A minibinder against a barstar domain

The target is a barstar (barnase inhibitor) domain-containing protein from Betaproteobacteria, possibly one domain of a longer chain: MSTSTAPRPLTALLADLSRAGVRPLPPGSAERLAAAASQIGFSCARIDLGDCEDKAALLARIATALAFPRWFGHNWDALADCLGDLGWHPAKGHVLLLEHAGSFRERHTEDFETLLAILRESAALWAGEQLAFWAFVDLSGPDAG

The starting binder has 63 residues: NSKREKRELIRRLVELHARGADYPDLREFAAEQGFDVKSKFFRQVTRKILLDNATAEALEEFA

Folding the sequences together gives this model.
């Protein structure tokens, strides 16, 4: 079956397991992605990095947005473990929206790249279990707007 | 963990959930029984219990 020639609704995009993974967050799309996720039983976590100053703040914001349990260890390995678990946050799929990441990416490039690697690994793990895991990431520069 | 052990774990987790246990309790119980709580088996079973209220019979395929 060929794909439709008309624009696909966001719900159909999110449900497409073959495309799930780490993707650029299109400008102005966060609200529509969140609404689409809700419509199909996906969780949606919005993580604002605009004033995120360091790794500890990054980890705390993710933990808060995904309601990580008390046993979260607040380090990279613990983040990977929790993203590969999500048992306290059951859903038909997961959407993470990492908004305003430009400044953090420029100031903490190694930490940002580690985060992306973990998100990619999490998406691959869940794809192997037929569950779509999306991380939409604002990759614009700090002064792009 | 053998197929029989997995089936027994599934039955126990379903019973615990029916009595009000939430994910942390299910995870702790499974770990105490010697199961790997990071395994695909455990993730699939607990997700079905918590999201769908699956019965032990419905989950037998994961054992």

The site combines acidic helical residues (D81, D85, E129) with aromatic and nonpolar ones, including W71, W88, P90, L125, W126 and L131. From the binder's second helix, Y23 hydrogen-bonds to target D85 and lies against G87 and W88, while R27 pairs with D85 and rests on W71. Binder K38, in a loop, forms a salt bridge with D81. On the third helix, K40 and R43 meet target E129, R47 touches L131, and L50 and L51 cover P90.

All structures and effects on binding are a prediction model's estimates, not measurements. Every edit is to the binder, and each variant is compared with the baseline, the best design up to that point.

P24E is predicted to bind more tightly and becomes the baseline. The proline in the second helix makes no lasting contact, whereas the glutamate hydrogen-bonds to target W71. A carboxylate is a natural acceptor for the indole NH of tryptophan, which plausibly explains the gain.

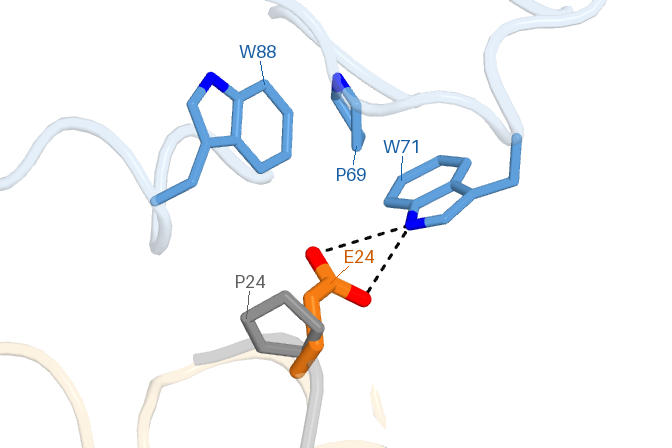
P24E beside target P69, W71 and W88, with the old side chain gray, the new one orange and target residues blue. Dashes in these pictures mark polar contacts in a single prediction; only those that persist from model to model count as bonds in the text.

K38I with R47V is far less likely to bind, by the model, which finds no reliable placement for it. Isoleucine cannot replace the salt bridge from binder K38 to target D81, and valine may be too short to reach L131 as R47 does. Either loss could be responsible.

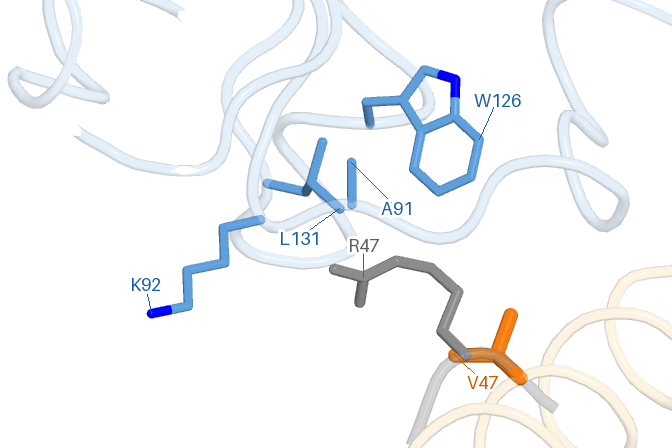
R47V with target A91, K92, W126 and L131.

Combining E24K, R27Y, K38I and R43V gives much weaker predicted binding and no dependable complex. The edits remove the acceptor for target W71 along with the positive charges facing D85, D81 and E129. Such an acidic surface probably needs those partners, though the effects cannot be separated.

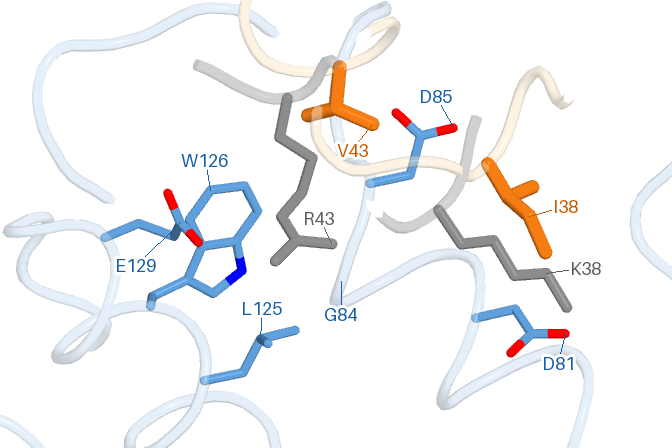
R43V and K38I with target D81, D85, W126 and E129.

With K38E and R43I, binding is again far less likely, by the model, and the binder's position is uncertain. Glutamate brings a like charge to the position that paired with target D81. Isoleucine offers nonpolar surface for W126 but cannot also pair with E129, as the arginine does.

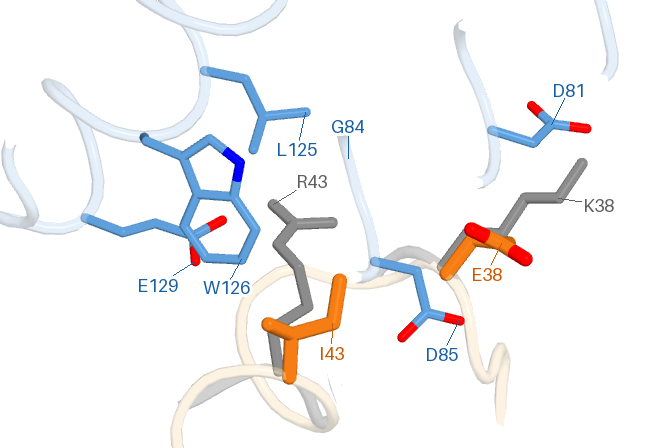
R43I and K38E, laid onto the baseline's pose, near target D81, W126 and E129.

A variant carrying Y23T, K40H, R43F and L51M is predicted to bind much more weakly, with no settled docking. Threonine lacks the ring and reach with which binder Y23 spans target D85, G87 and W88, and phenylalanine cannot form a salt bridge with E129. The edits at 40 and 51 also alter side chains that touch the target, so the cause remains open.

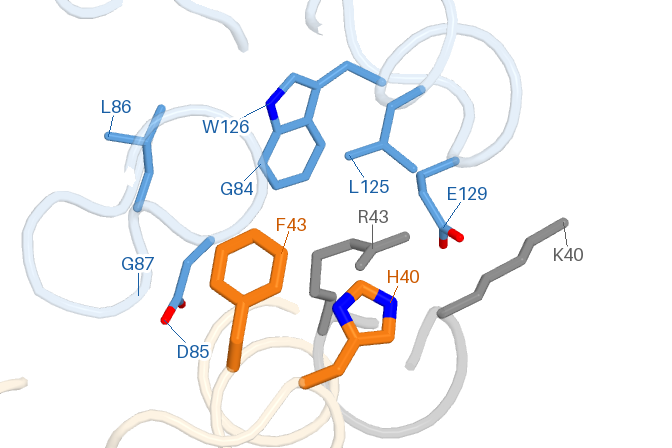
R43F and K40H near target D85, L125, W126 and E129.

K3R, K38R, K40P and L51F together make binding far less likely, by the model. No trustworthy complex emerges, although arginine preserves the charge facing target D81 and binder position 3 has no regular contact to lose. Proline may disturb the start of the third helix, and phenylalanine may fit poorly where L51 meets target P90, A91 and K92.

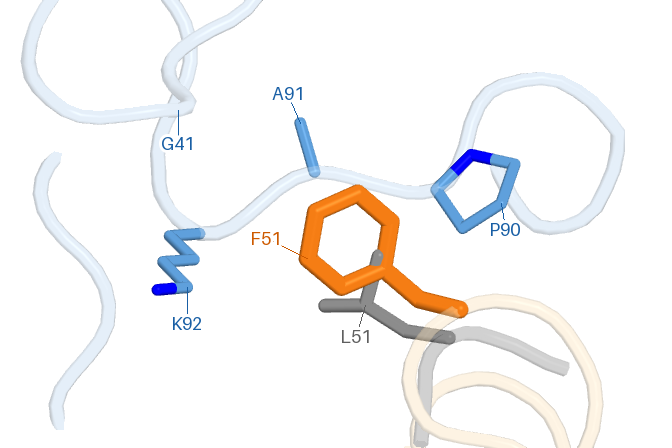
L51F near target P90, A91 and K92.

For V14L with L51F, predicted binding is also much weaker and the placement unreliable. Binder V14, in the first helix, makes no sustained target contact, so suspicion falls on the larger, rigid ring at 51 crowding the target's P90 loop. An effect of L14 on the binder's own fold cannot be excluded.

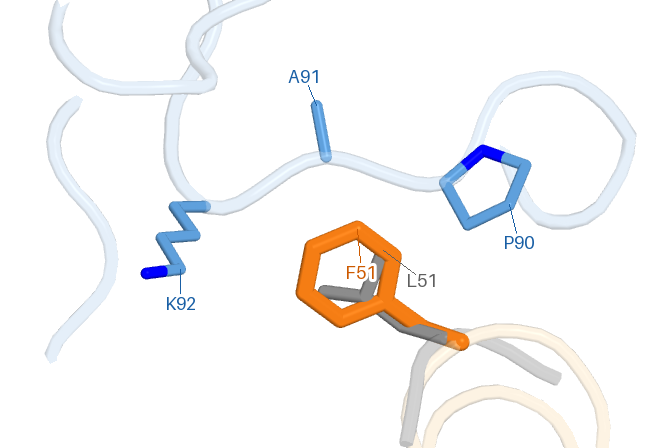
L51F against target P90, A91 and K92.

L26M with K40A is more likely to bind, by the model, and both edits enter the baseline. Position 26 stays off the target, and alanine at 40 touches target E129 as lysine did. That lysine had no salt bridge to give up, and alanine favors helices, but the contacts do not show which edit helps.

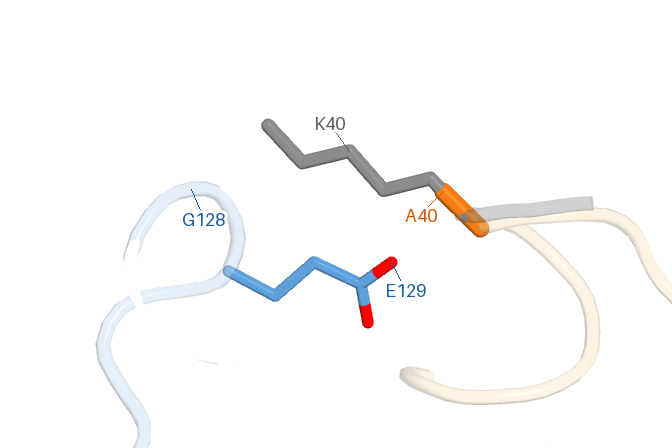
K40A beside target G128 and E129.

Y23F, R27H and R47I yield a variant predicted to bind far more weakly, with no clear bound arrangement. Phenylalanine lacks the hydroxyl that bonds to target D85, and histidine, short and mostly neutral, is a poor substitute for arginine's salt bridge to the same residue. Stripping D85 of these partners is a plausible cause, though the contact between binder R47 and target L131 is also at stake.

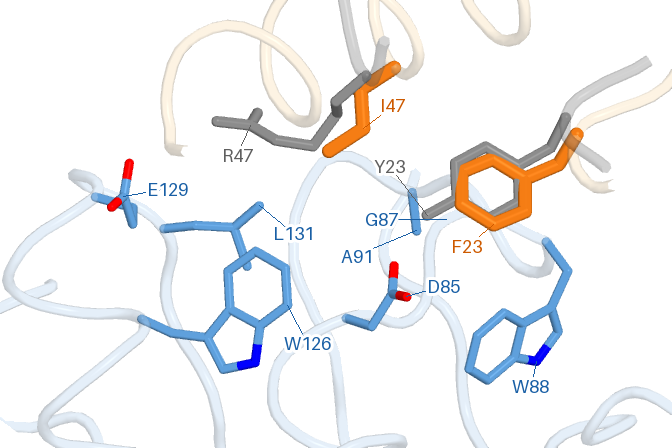
Y23F and R47I with target D85, W88, W126 and L131.

R27Y, paired with the reversion A40K, is predicted to bind more weakly. Tyrosine only grazes target W71 and D85, where arginine lay against the ring and paired with the acid. Binder E24 also loses its hydrogen bond to W71, and R43 its contact with L125. Since the restored lysine still touches E129, the contacts point toward position 27, although undoing K40A may contribute.

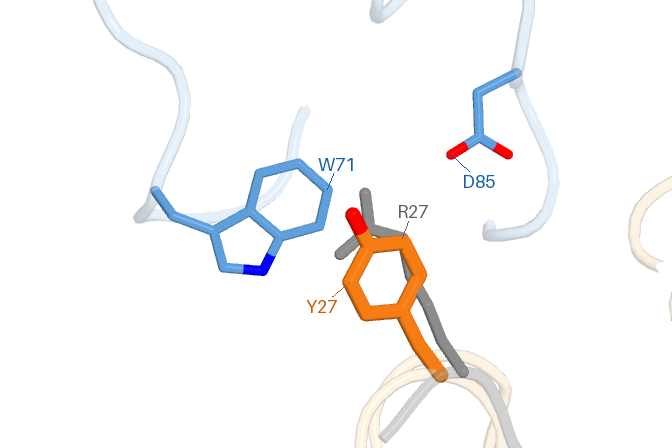
R27Y beside target W71 and D85.

The set D25E, A31M, T55S and A63V is predicted to bind more tightly and is carried forward. Positions 25 and 31 lie in the binder's second helix, and 55 and 63 in loop regions toward its C-terminus. None engages the target consistently before or after, so the contacts leave the gain unexplained.

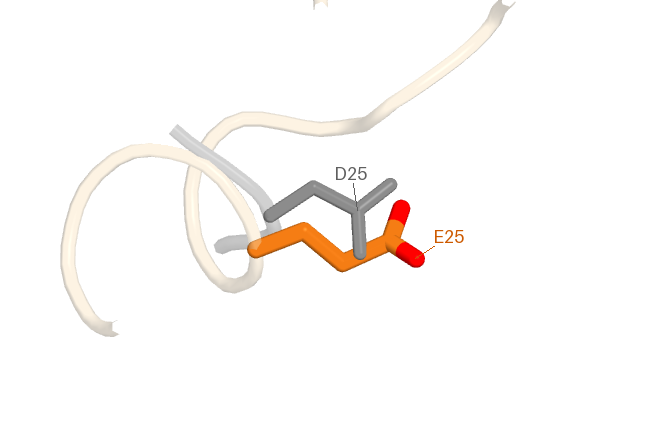
D25E, with no target residue close enough to be drawn.

K38D alone makes binding far less likely, by the model. The salt bridge to target D81 disappears, and the aspartate finds no stable contact in its place. Binder A40 and R43 also cease to pack against E129. A short, negative side chain opposite D81 seems to loosen the neighboring interface as well, and this single edit supports the idea that losing K38 hurt earlier variants.

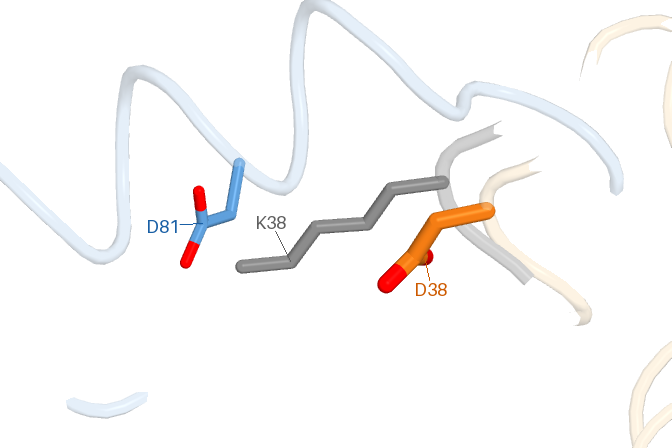
K38D and target D81.

With R27A, K38G, Q44R and R47H, predicted binding is much weaker, and the model cannot place the binder with confidence. The salt bridges to target D85 and D81 lose their basic partners, and the side chain facing L131 is shortened. Arginine at 44, where glutamine just brushes E129, might suit that acid, but any benefit is hidden by the other edits.

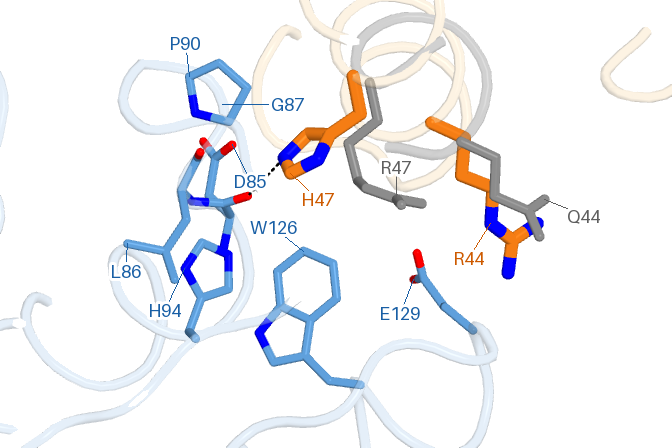
R47H and Q44R near target D85, P90, W126 and E129.

The variant with E24R, R27A and L51V is far less likely to bind, by the model. Valine keeps the contacts with target P90, A91 and K92, but neither R24 nor A27 holds on to the target. Binder Y23 lets go of D85, and K38 of D81, while R43 gains contact with D85 and a hydrogen bond to the G84 backbone. The rearrangement suggests that E24 and R27 help hold this side of the interface in register.

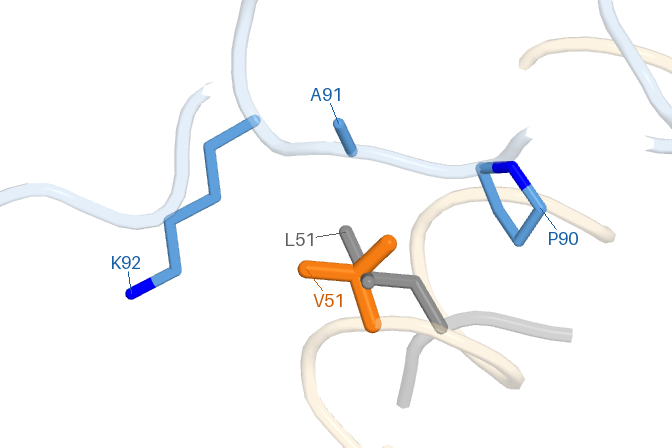
L51V with target P90, A91 and K92.

A40V with L51F is predicted to bind much more weakly and has no convincing docked position. Valine places a branched side chain, less suited to a helix, next to target E129. Phenylalanine at 51 has now accompanied a steep predicted drop with different partners each time, which strengthens the case against a ring beside the P90 loop without isolating it.

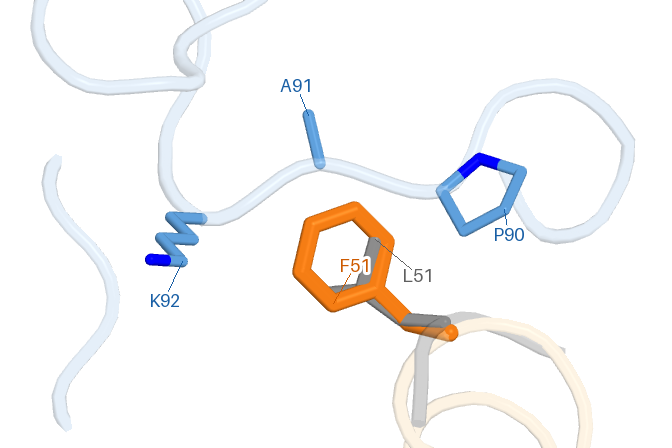
L51F facing target P90, A91 and K92.

Y23F, A40L and L51R leave binding far less likely, by the model, and the complex poorly defined. The hydroxyl for target D85 is again missing, and leucine adds bulk beside E129. Arginine at 51 brings a positive charge to nonpolar P90 and A91, near the target's own K92. Any of these could be harmful.

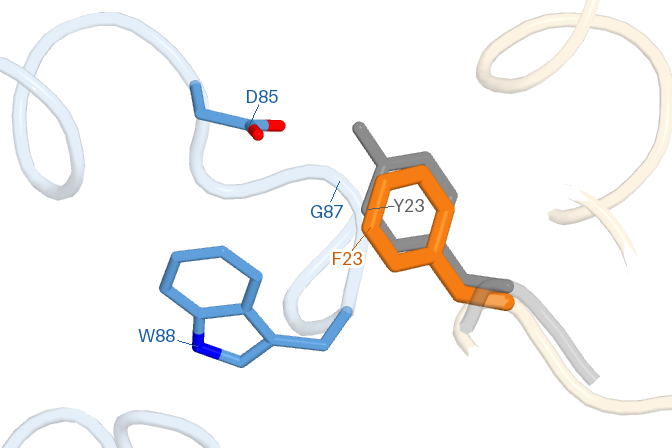
Y23F with target D85, G87 and W88.

R4E, F42Y and N53G together are predicted to bind more tightly and join the baseline. They sit in the first helix, the third helix and the loop after it, all without persistent target contact, and the contacts offer no explanation for the gain. Binder A40 even stops touching target E129, so that contact appears dispensable.

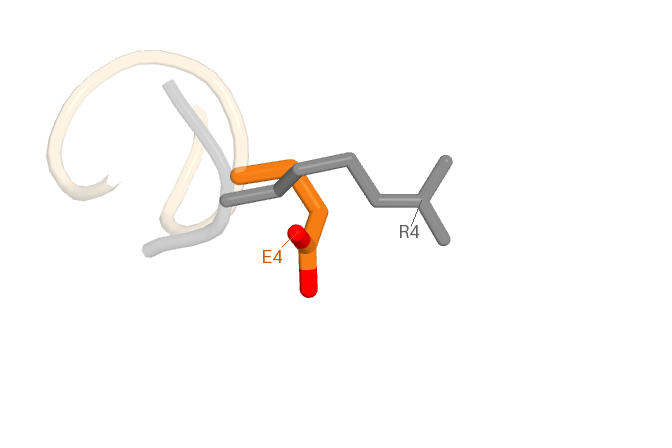
R4E, with no target residue near enough to appear.

This last variant is the best overall, with a confidently modelled interface and much tighter predicted binding than the start. It carries R4E, P24E, D25E, L26M, A31M, K40A, F42Y, N53G, T55S and A63V.

Its sequence is: NSKEEKRELIRRLVELHARGADYEEMREFAMEQGFDVKSAFYRQVTRKILLDGASAEALEEFV

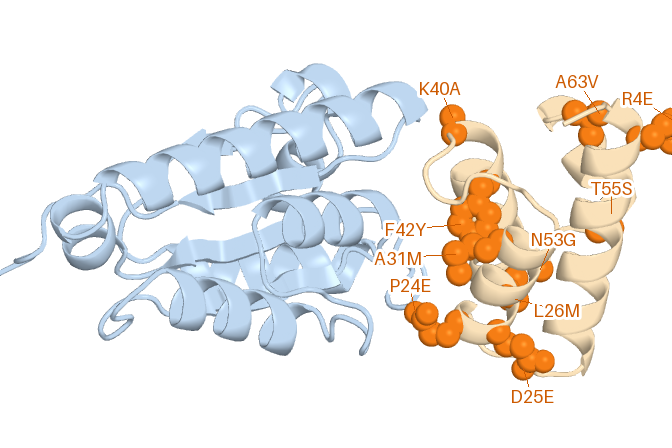
The final complex, with the target pale blue, the binder pale orange and side chains that differ from the start as orange spheres.

The predictions favor a binder that meets the target's acids with long, basic side chains: K38 for D81, R27 for D85 and R43 for E129. Arginine at 27 and 43 also lies against target W71 and W126, respectively. Binder position 23 appears to need tyrosine, with a hydroxyl for D85 and a ring for G87 and W88, and position 24 benefits from an acceptor such as glutamate for W71. On the third helix, the best design uses R47 to touch target W126 and L131 and bond to the A91 backbone, Q44 to pack against E129, and leucines at 50 and 51 to cover P90.

The predictions disfavor an acid at binder position 38, the loss of the partners for target D85, and probably a ring or a charge at 51. Only the edits P24E and K38D were tested alone, so the other preferences are inferred from combinations. Apart from P24E, the predicted gains come from sets that trim position 40 or alter residues off the interface while keeping its salt bridges.